# Nanobody mutations against a Eubacteriales DUF5655 protein

The target is a DUF5655 domain-containing protein from Eubacteriales.

Target sequence: MDQEKLDLFFAKKPQLKSLFLTLDGMLRQRYGSLFFKVQKSQISFCDPRPFCWVWLPIRDGIKGRPEEYLVVSFGLDHEIRHSRLIEAVEPYPGRWTHHTIVSKETELDEELMGWILEAHEWMVNK

Starting nanobody (both chains are numbered sequentially): QVQLQESGGGTVQPGGSLKLSCSAAPEDADYIALMGWFRQAPGQEREFVAGILLSIDITYYADSVKGRFTISRDNAMNAVYLQMNSVKAEDTAVYYCAARLSLLNNPNAGRDLYWGQGTQVTVSS

The predicted pose of the binder on its target:
Amino acid sequence: MDQEKLDLFFAKKPQLKSLFLTLDGMLRQRYGSLFFKVQKSQISFCDPRPFCWVWLPIRDGIKGRPEEYLVVSFGLDHEIRHSRLIEAVEPYPGRWTHHTIVSKETELDEELMGWILEAHEWMVNK
Amino acid sequence: QVQLQESGGGTVQPGGSLKLSCSAAPEDADYIALMGWFRQAPGQEREFVAGILLSIDITYYADSVKGRFTISRDNAMNAVYLQMNSVKAEDTAVYYCAARLSLLNNPNAGRDLYWGQGTQVTVSS
């Protein structure tokens, strides 16, 4: 994994890197073959196909949002309606991409992990 | 209100290639979550062809076009392209660009799709 790419990805918001690495550690504890790819606009968690994405918001200063946060995205074959899920998009029938935000380590909780684990199971079985 | 500009339609021989493009105004580009292509042949309902989830660059394809068509984006030009290869007679249709706004980047947005005016693709020998 290219540490330089990870530093560049978080260059404008370096404190979010530690939050990302906490998420990585939690997922890696569960999935021994897990890896992530750093791309221009997102990081994808893979085992071996992508099932969870991390990216930074393209707009700052949206009312009601934390000053700094990660966007965490995952796909399921159905829509979950929950207050933590800011957006759910169905780009193809039966494929729902969900977005949530994470601004602190306490938000990397069992609820979020449960959704990501469900997304991993869907990725494996499809 | 999002305005979409389509181009690239025309006549192509079976087995040939054609590239469609769709652009959004720069002021709208940051608010779009999903862009894609639908098509409608005479006497048929509009059907999904391909889409791209712009936030994380995930692409989706209808089974009928997988392996033949490729959707892509150009961040600098705020444009989405549909590369159509190995075209068949059944690909003849009006192709429509569609977009949906992001609630993440625009909390007041609705979930409605915005449509281009369409561009004709005709596959004939």

All structures and binding outcomes here are computed predictions, and none comes from an experiment.

## Y31R and R111P

In the starting binder, Y31 of CDR1 lies against target R59, and R111 of CDR3 forms a salt bridge with target E79. Mutating both is predicted to be harmful. No reliable pose emerges. Placing a positive charge beside R59 or removing the salt bridge could each be responsible. The starting design remains the reference, the best design so far.

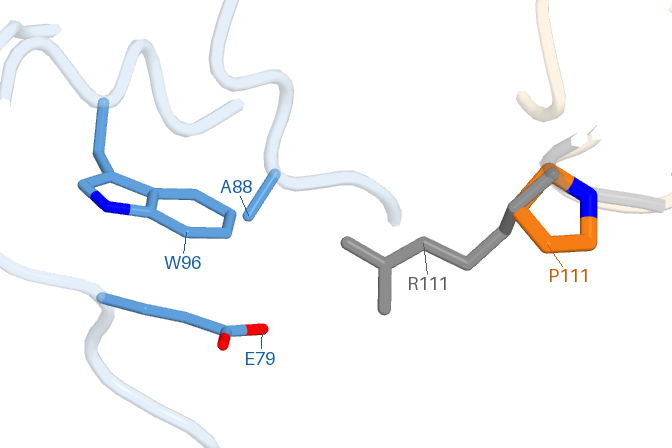
R111P near target E79, A88 and W96, with the old side chain gray, the new one orange and target residues blue. In every panel, a dashed line is a polar contact in that particular model; some don't hold up in repeat predictions, and the text doesn't count them.

## L53E

Binder L53, in CDR2, rests on target V89 and T97. Glutamate here is predicted to be helpful, and the candidate becomes the reference. E53 packs against P91 and T97 and hydrogen bonds to T97. That polar contact may outweigh the loss of binder I56's contacts with target Q42.

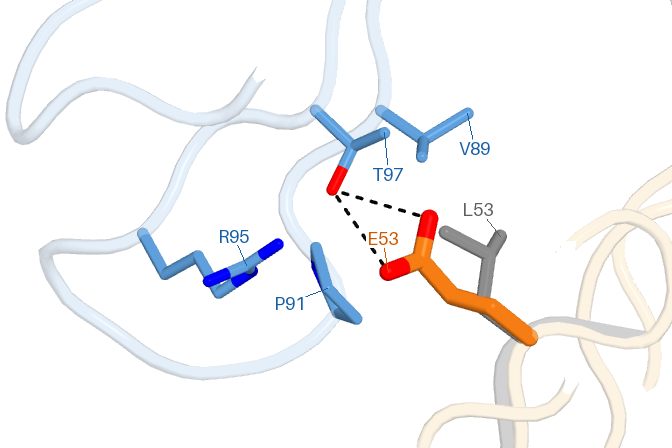
L53E with target V89, P91, R95 and T97.

## E53R and L101I

Binder E53 contacts target P91 and T97, while L101 in CDR3 only grazes target E87. The prediction for this pair is very harmful, and it is dropped. The complex cannot be placed with confidence. An arginine might be repelled by nearby target R95, though L101I may also contribute.

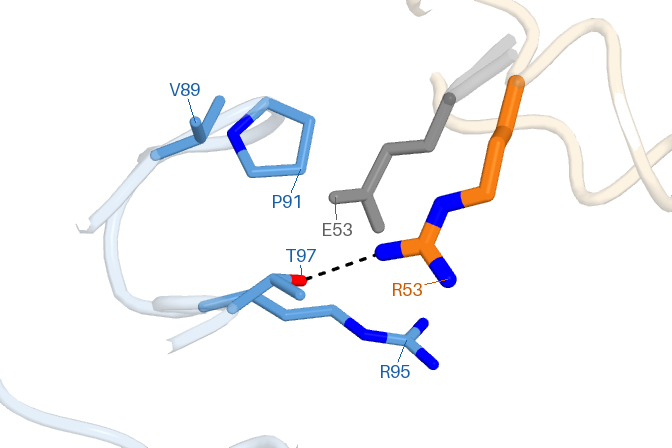
E53R with target V89, P91, R95 and T97.

## I58Y

The binder's I58, in CDR2, sits against target W53. Tyrosine is predicted to be harmless but no improvement, so the reference keeps isoleucine. The ring still meets W53 and also reaches target P50, which suggests spare room with little to gain from filling it.

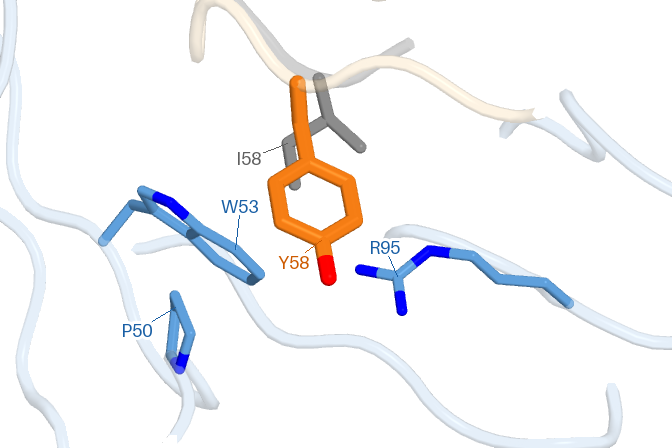
Binder I58Y with target P50, W53 and R95.

## I56Y

Binder I56, also in CDR2, nestles against target W53 and W55. This mutation is predicted to be harmful and is not kept. The candidate has no dependable pose, perhaps because a tyrosine ring is too bulky for the space beside the tryptophans.

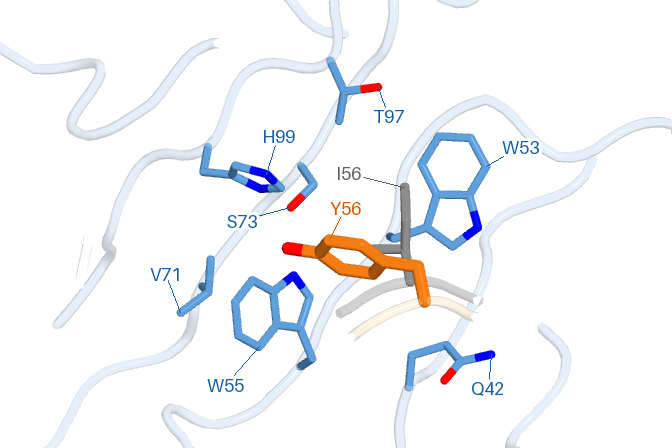
I56Y laid onto the earlier design's pose, with target residues including Q42, W53 and W55.

## S102N

In the reference, S102 of CDR3 makes only marginal contact with target E87. Asparagine is nevertheless predicted to be very harmful, and serine stays. No convincing complex forms. So slight a contact does not explain this, although a larger side chain might disturb the loop beside E87.

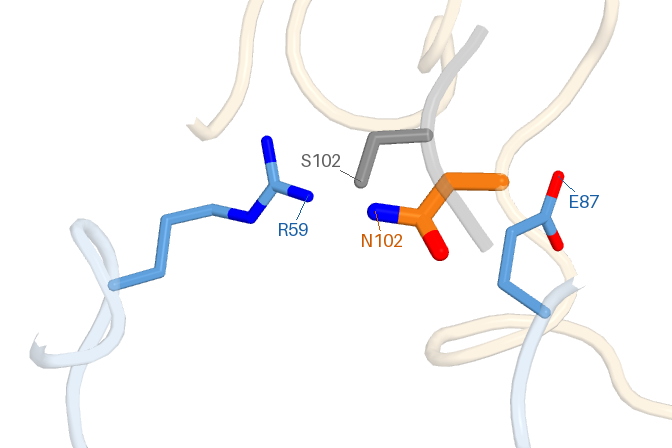
S102N with target R59 and E87.

## E53T

This candidate shortens binder E53, which touches target P91 and hydrogen bonds to T97. Threonine is predicted to be very harmful and is rejected. The binding pose becomes uncertain. Unlike leucine or glutamate, this short, β-branched side chain may be unable to reach the target surface.

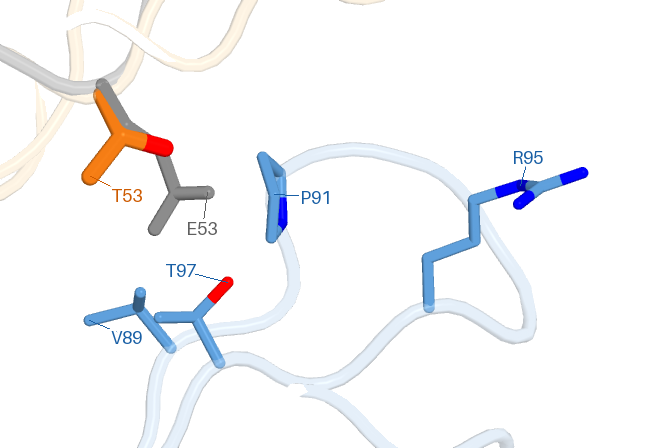
E53T with target V89, P91, R95 and T97.

## S55F

Binder S55, in CDR2, lies against target W55. A phenylalanine is predicted to be helpful, giving a new reference. F55 retains W55 and also touches target I58, so it probably gains by covering more of this nonpolar surface than serine does.

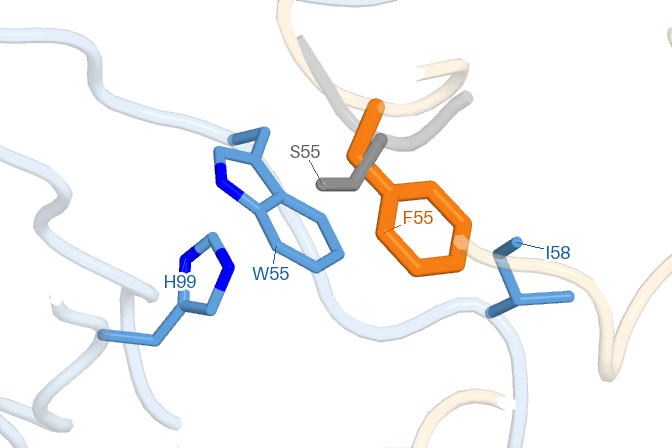
S55F with target W55, I58 and H99.

## L103N and L104N

In CDR3, binder L103 packs against target E87 and bonds to it through the backbone. L104 sits among target W55, V71, I86 and H99, with backbone hydrogen bonds to R65 and E87. Two asparagines are predicted to be harmful, so the reference stands.

The pose shifts: N103 bonds to the backbone of target L85, N104 merely brushes I86, and binder D30 and Y31 lose target I58 and R59. Polar amides probably suit this largely hydrophobic site poorly, but the mutations cannot be judged separately.

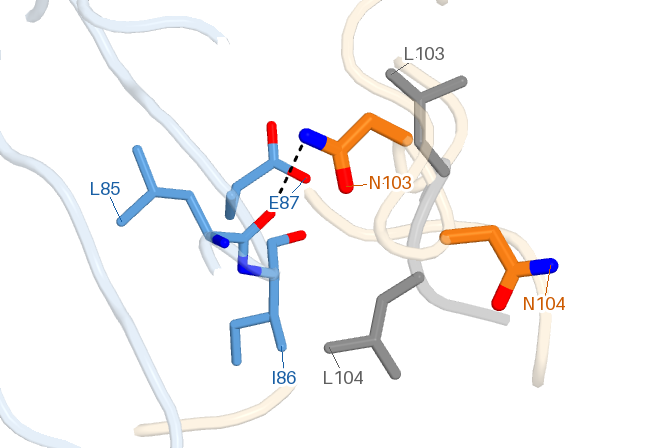
L103N and L104N with target L85, I86 and E87, the old binder laid onto the new pose.

## L103S and L104Y

The same binder leucines change again, L103 beside target E87 and L104 in the pocket lined by W55, V71, I86 and H99. This combination is also predicted to be harmful and is discarded.

S103 keeps the backbone bond and adds a hydrogen bond to E87, but Y104 touches only I86. Binder P107 loses target I62, and binder R111 approaches the like-charged target R81. A plausible reading is that tyrosine does not fit the pocket and extra polar bonds cannot compensate.

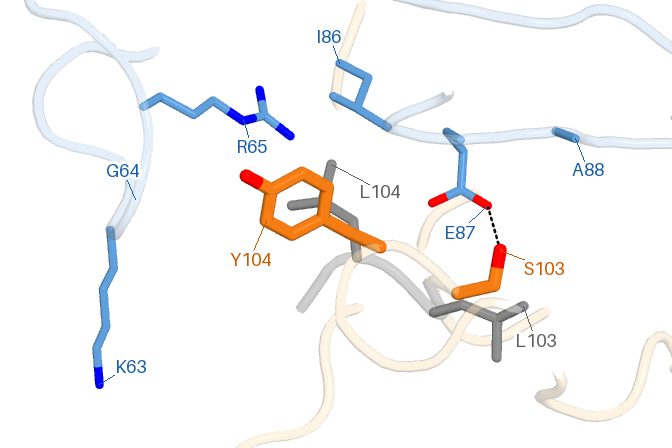
L103S and L104Y with target residues including R65, I86 and E87, the old binder laid onto the new pose.

## L103V and N105L

Binder L103 contacts target E87 by packing and a backbone bond, and N105, further along CDR3, touches target I58. Together these mutations are predicted to be helpful, and both enter the reference.

V103 preserves the backbone bond. L105 packs against target P57 and I58 and makes a backbone bond to R59. Binder S102 gains a hydrogen bond to E87, while L104 trades its backbone bond to E87 for packing. Better nonpolar cover of P57 and I58 may explain the gain, though either mutation could contribute.

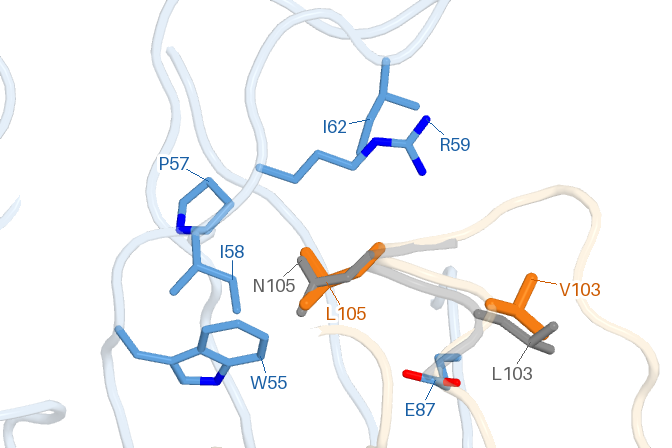
L103V and N105L with target residues including P57, I58, R59 and E87.

## Y60H and L101G

Binder Y60, in CDR2, lies across target P91, Y92 and R95 and hydrogen bonds to R95. L101 has only a glancing contact with target E87. The candidate is predicted to be harmful and is set aside. H60 keeps the packing but lacks the hydrogen bond, and G101 still skims E87. The cost could come from the lost bond or from glycine loosening CDR3.

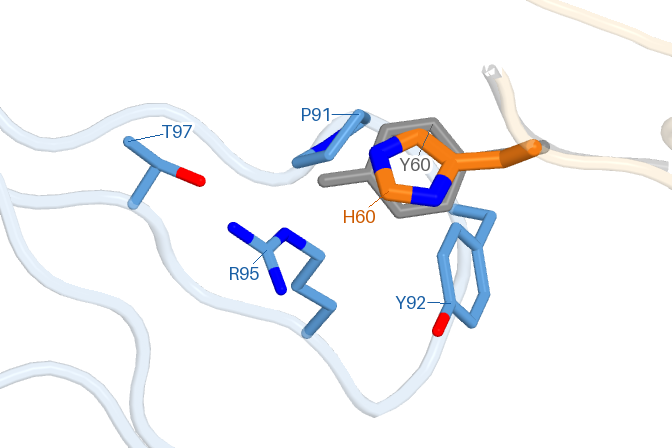
Y60H with target P91, Y92, R95 and T97.

## Y31F

This mutation removes the hydroxyl from binder Y31, which leans on target R59. It is predicted to be harmless, with no gain, and the reference is unchanged. F31 still packs against R59, although binder L105 loses its backbone bond to that residue. The ring seems to matter more than the hydroxyl.

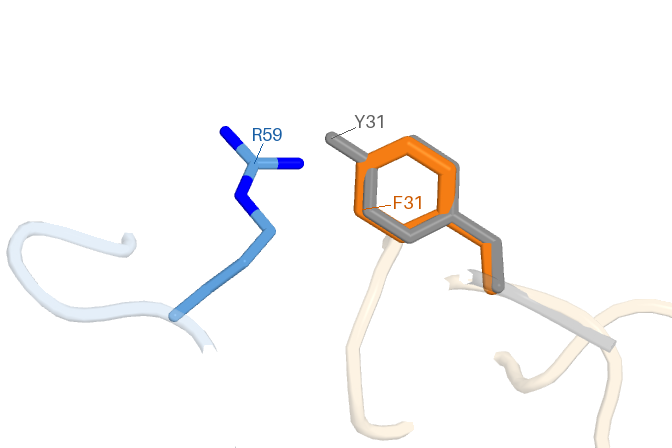
Y31F with target R59.

## I56Y and Y60F

Binder I56 now touches target W53, and Y60 contacts target P91, Y92 and R95, hydrogen bonding to the last. Changing both is predicted to be very harmful, and neither mutation is kept. There is no trustworthy pose. I56Y is unfavorable alone in an earlier reference, so crowding is again a suspect, while the share due to Y60F is unknown.

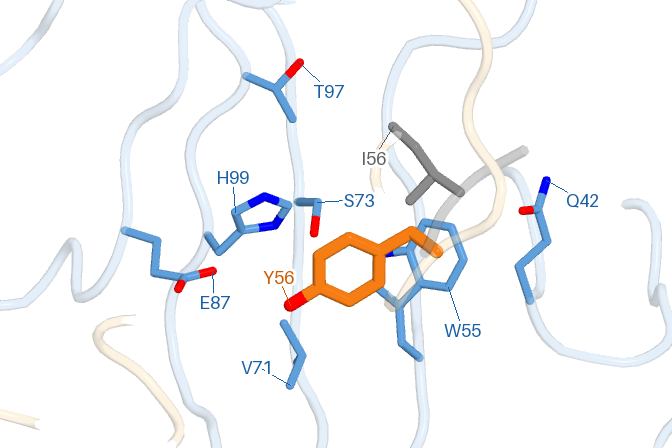
I56Y with target residues including Q42, W55, V71 and T97.

## L105P

Binder L105 covers target P57 and I58 and bonds to R59 through its backbone. Proline is predicted to be very harmful, so leucine stays. The candidate finds no reliable placement. Proline lacks a backbone NH and restricts the chain's angles, which may distort CDR3 next to L104.

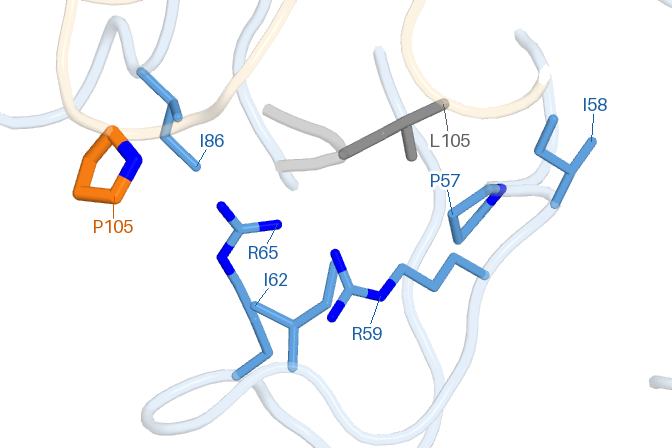
L105P laid onto the earlier design's pose, with target residues including P57, I58 and R59.

## I56Q and Y60D

These mutations put polar side chains in place of binder I56, against target W53, and Y60, against target P91, Y92 and R95. The predicted effect is very harmful, and the reference holds. No credible pose remains. Stripping nonpolar surface from both CDR2 sites is a likely cause, but their separate effects are unresolved.

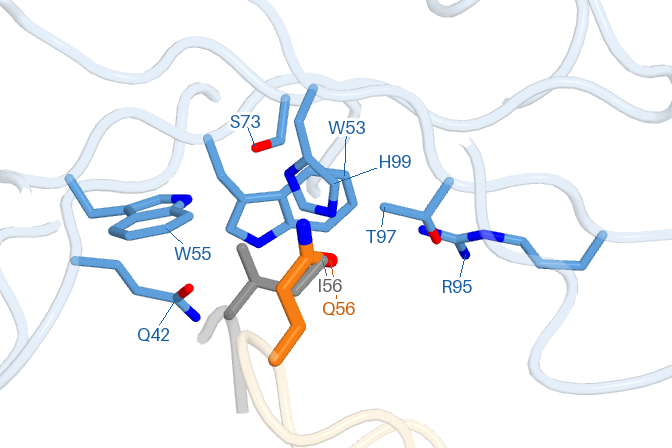
I56Q with target residues including Q42, W53 and W55.

## E53L and F55N

In the reference, binder E53 packs against target P91 and T97, hydrogen bonds to T97 and forms a salt bridge with R95. F55 rests on target W55. Restoring leucine and introducing asparagine is predicted to be helpful, and this candidate becomes the reference.

L53 still touches P91 and T97, and N55 still touches W55. Binder Y31 gains target I58, and framework F48 gains target P91 and P93, while several contacts go, including Y60's hydrogen bond to R95. The contacts do not clearly explain the gain. Since both replaced residues are earlier improvements, the preferences here probably depend on the surrounding sequence.

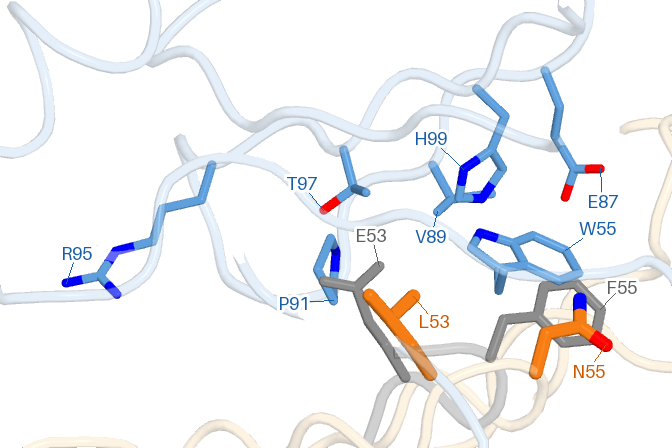
E53L and F55N with target residues including W55, P91, R95 and T97.

## The resulting design

The best design overall carries S55N, L103V and N105L relative to the start. It is predicted to be a large improvement, with a confidently modelled interface.

Final sequence: QVQLQESGGGTVQPGGSLKLSCSAAPEDADYIALMGWFRQAPGQEREFVAGILLNIDITYYADSVKGRFTISRDNAMNAVYLQMNSVKAEDTAVYYCAARLSVLLNPNAGRDLYWGQGTQVTVSS

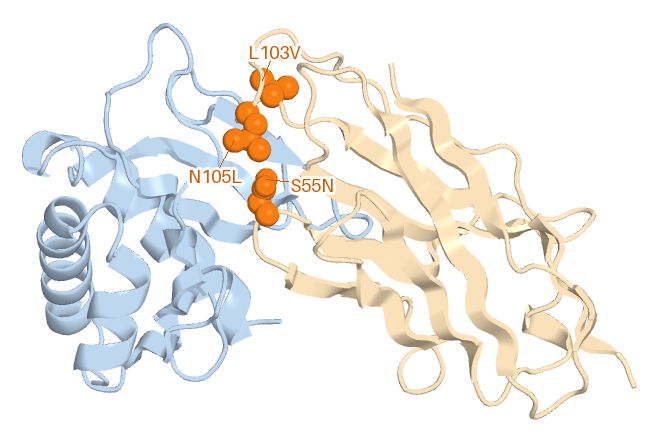
The final complex, with the target pale blue, the binder pale orange and side chains that differ from the start as orange spheres.

## What the target wants from a binder

The predictions favor a CDR3 that places leucine 104 among target W55, V71, I86 and H99, with backbone bonds to R65 and E87. Beside it they favor a small serine at binder 102, bonded to E87, and the pairing of V103 with L105, whose side chain covers target I58.

In CDR2, they favor isoleucine at 56 by the target's tryptophans and tyrosine at 60 over target P91 and Y92, alongside framework F48. Binder 53 can be leucine or glutamate, reaching target P91 and T97. Binder 55 accepts polar or aromatic side chains against W55, and the two positions are best judged together. Isoleucine or tyrosine serves at binder 58, and in CDR1 either tyrosine or phenylalanine at 31 can lie against target R59.

The clearest mutations to avoid are E53T, I56Y, S102N and L105P, each predicted to be harmful alone. Arginine at binder 31 or 53, proline at 111 and replacements of Y60 or L104 also look unfavorable, but that evidence comes only from paired mutations.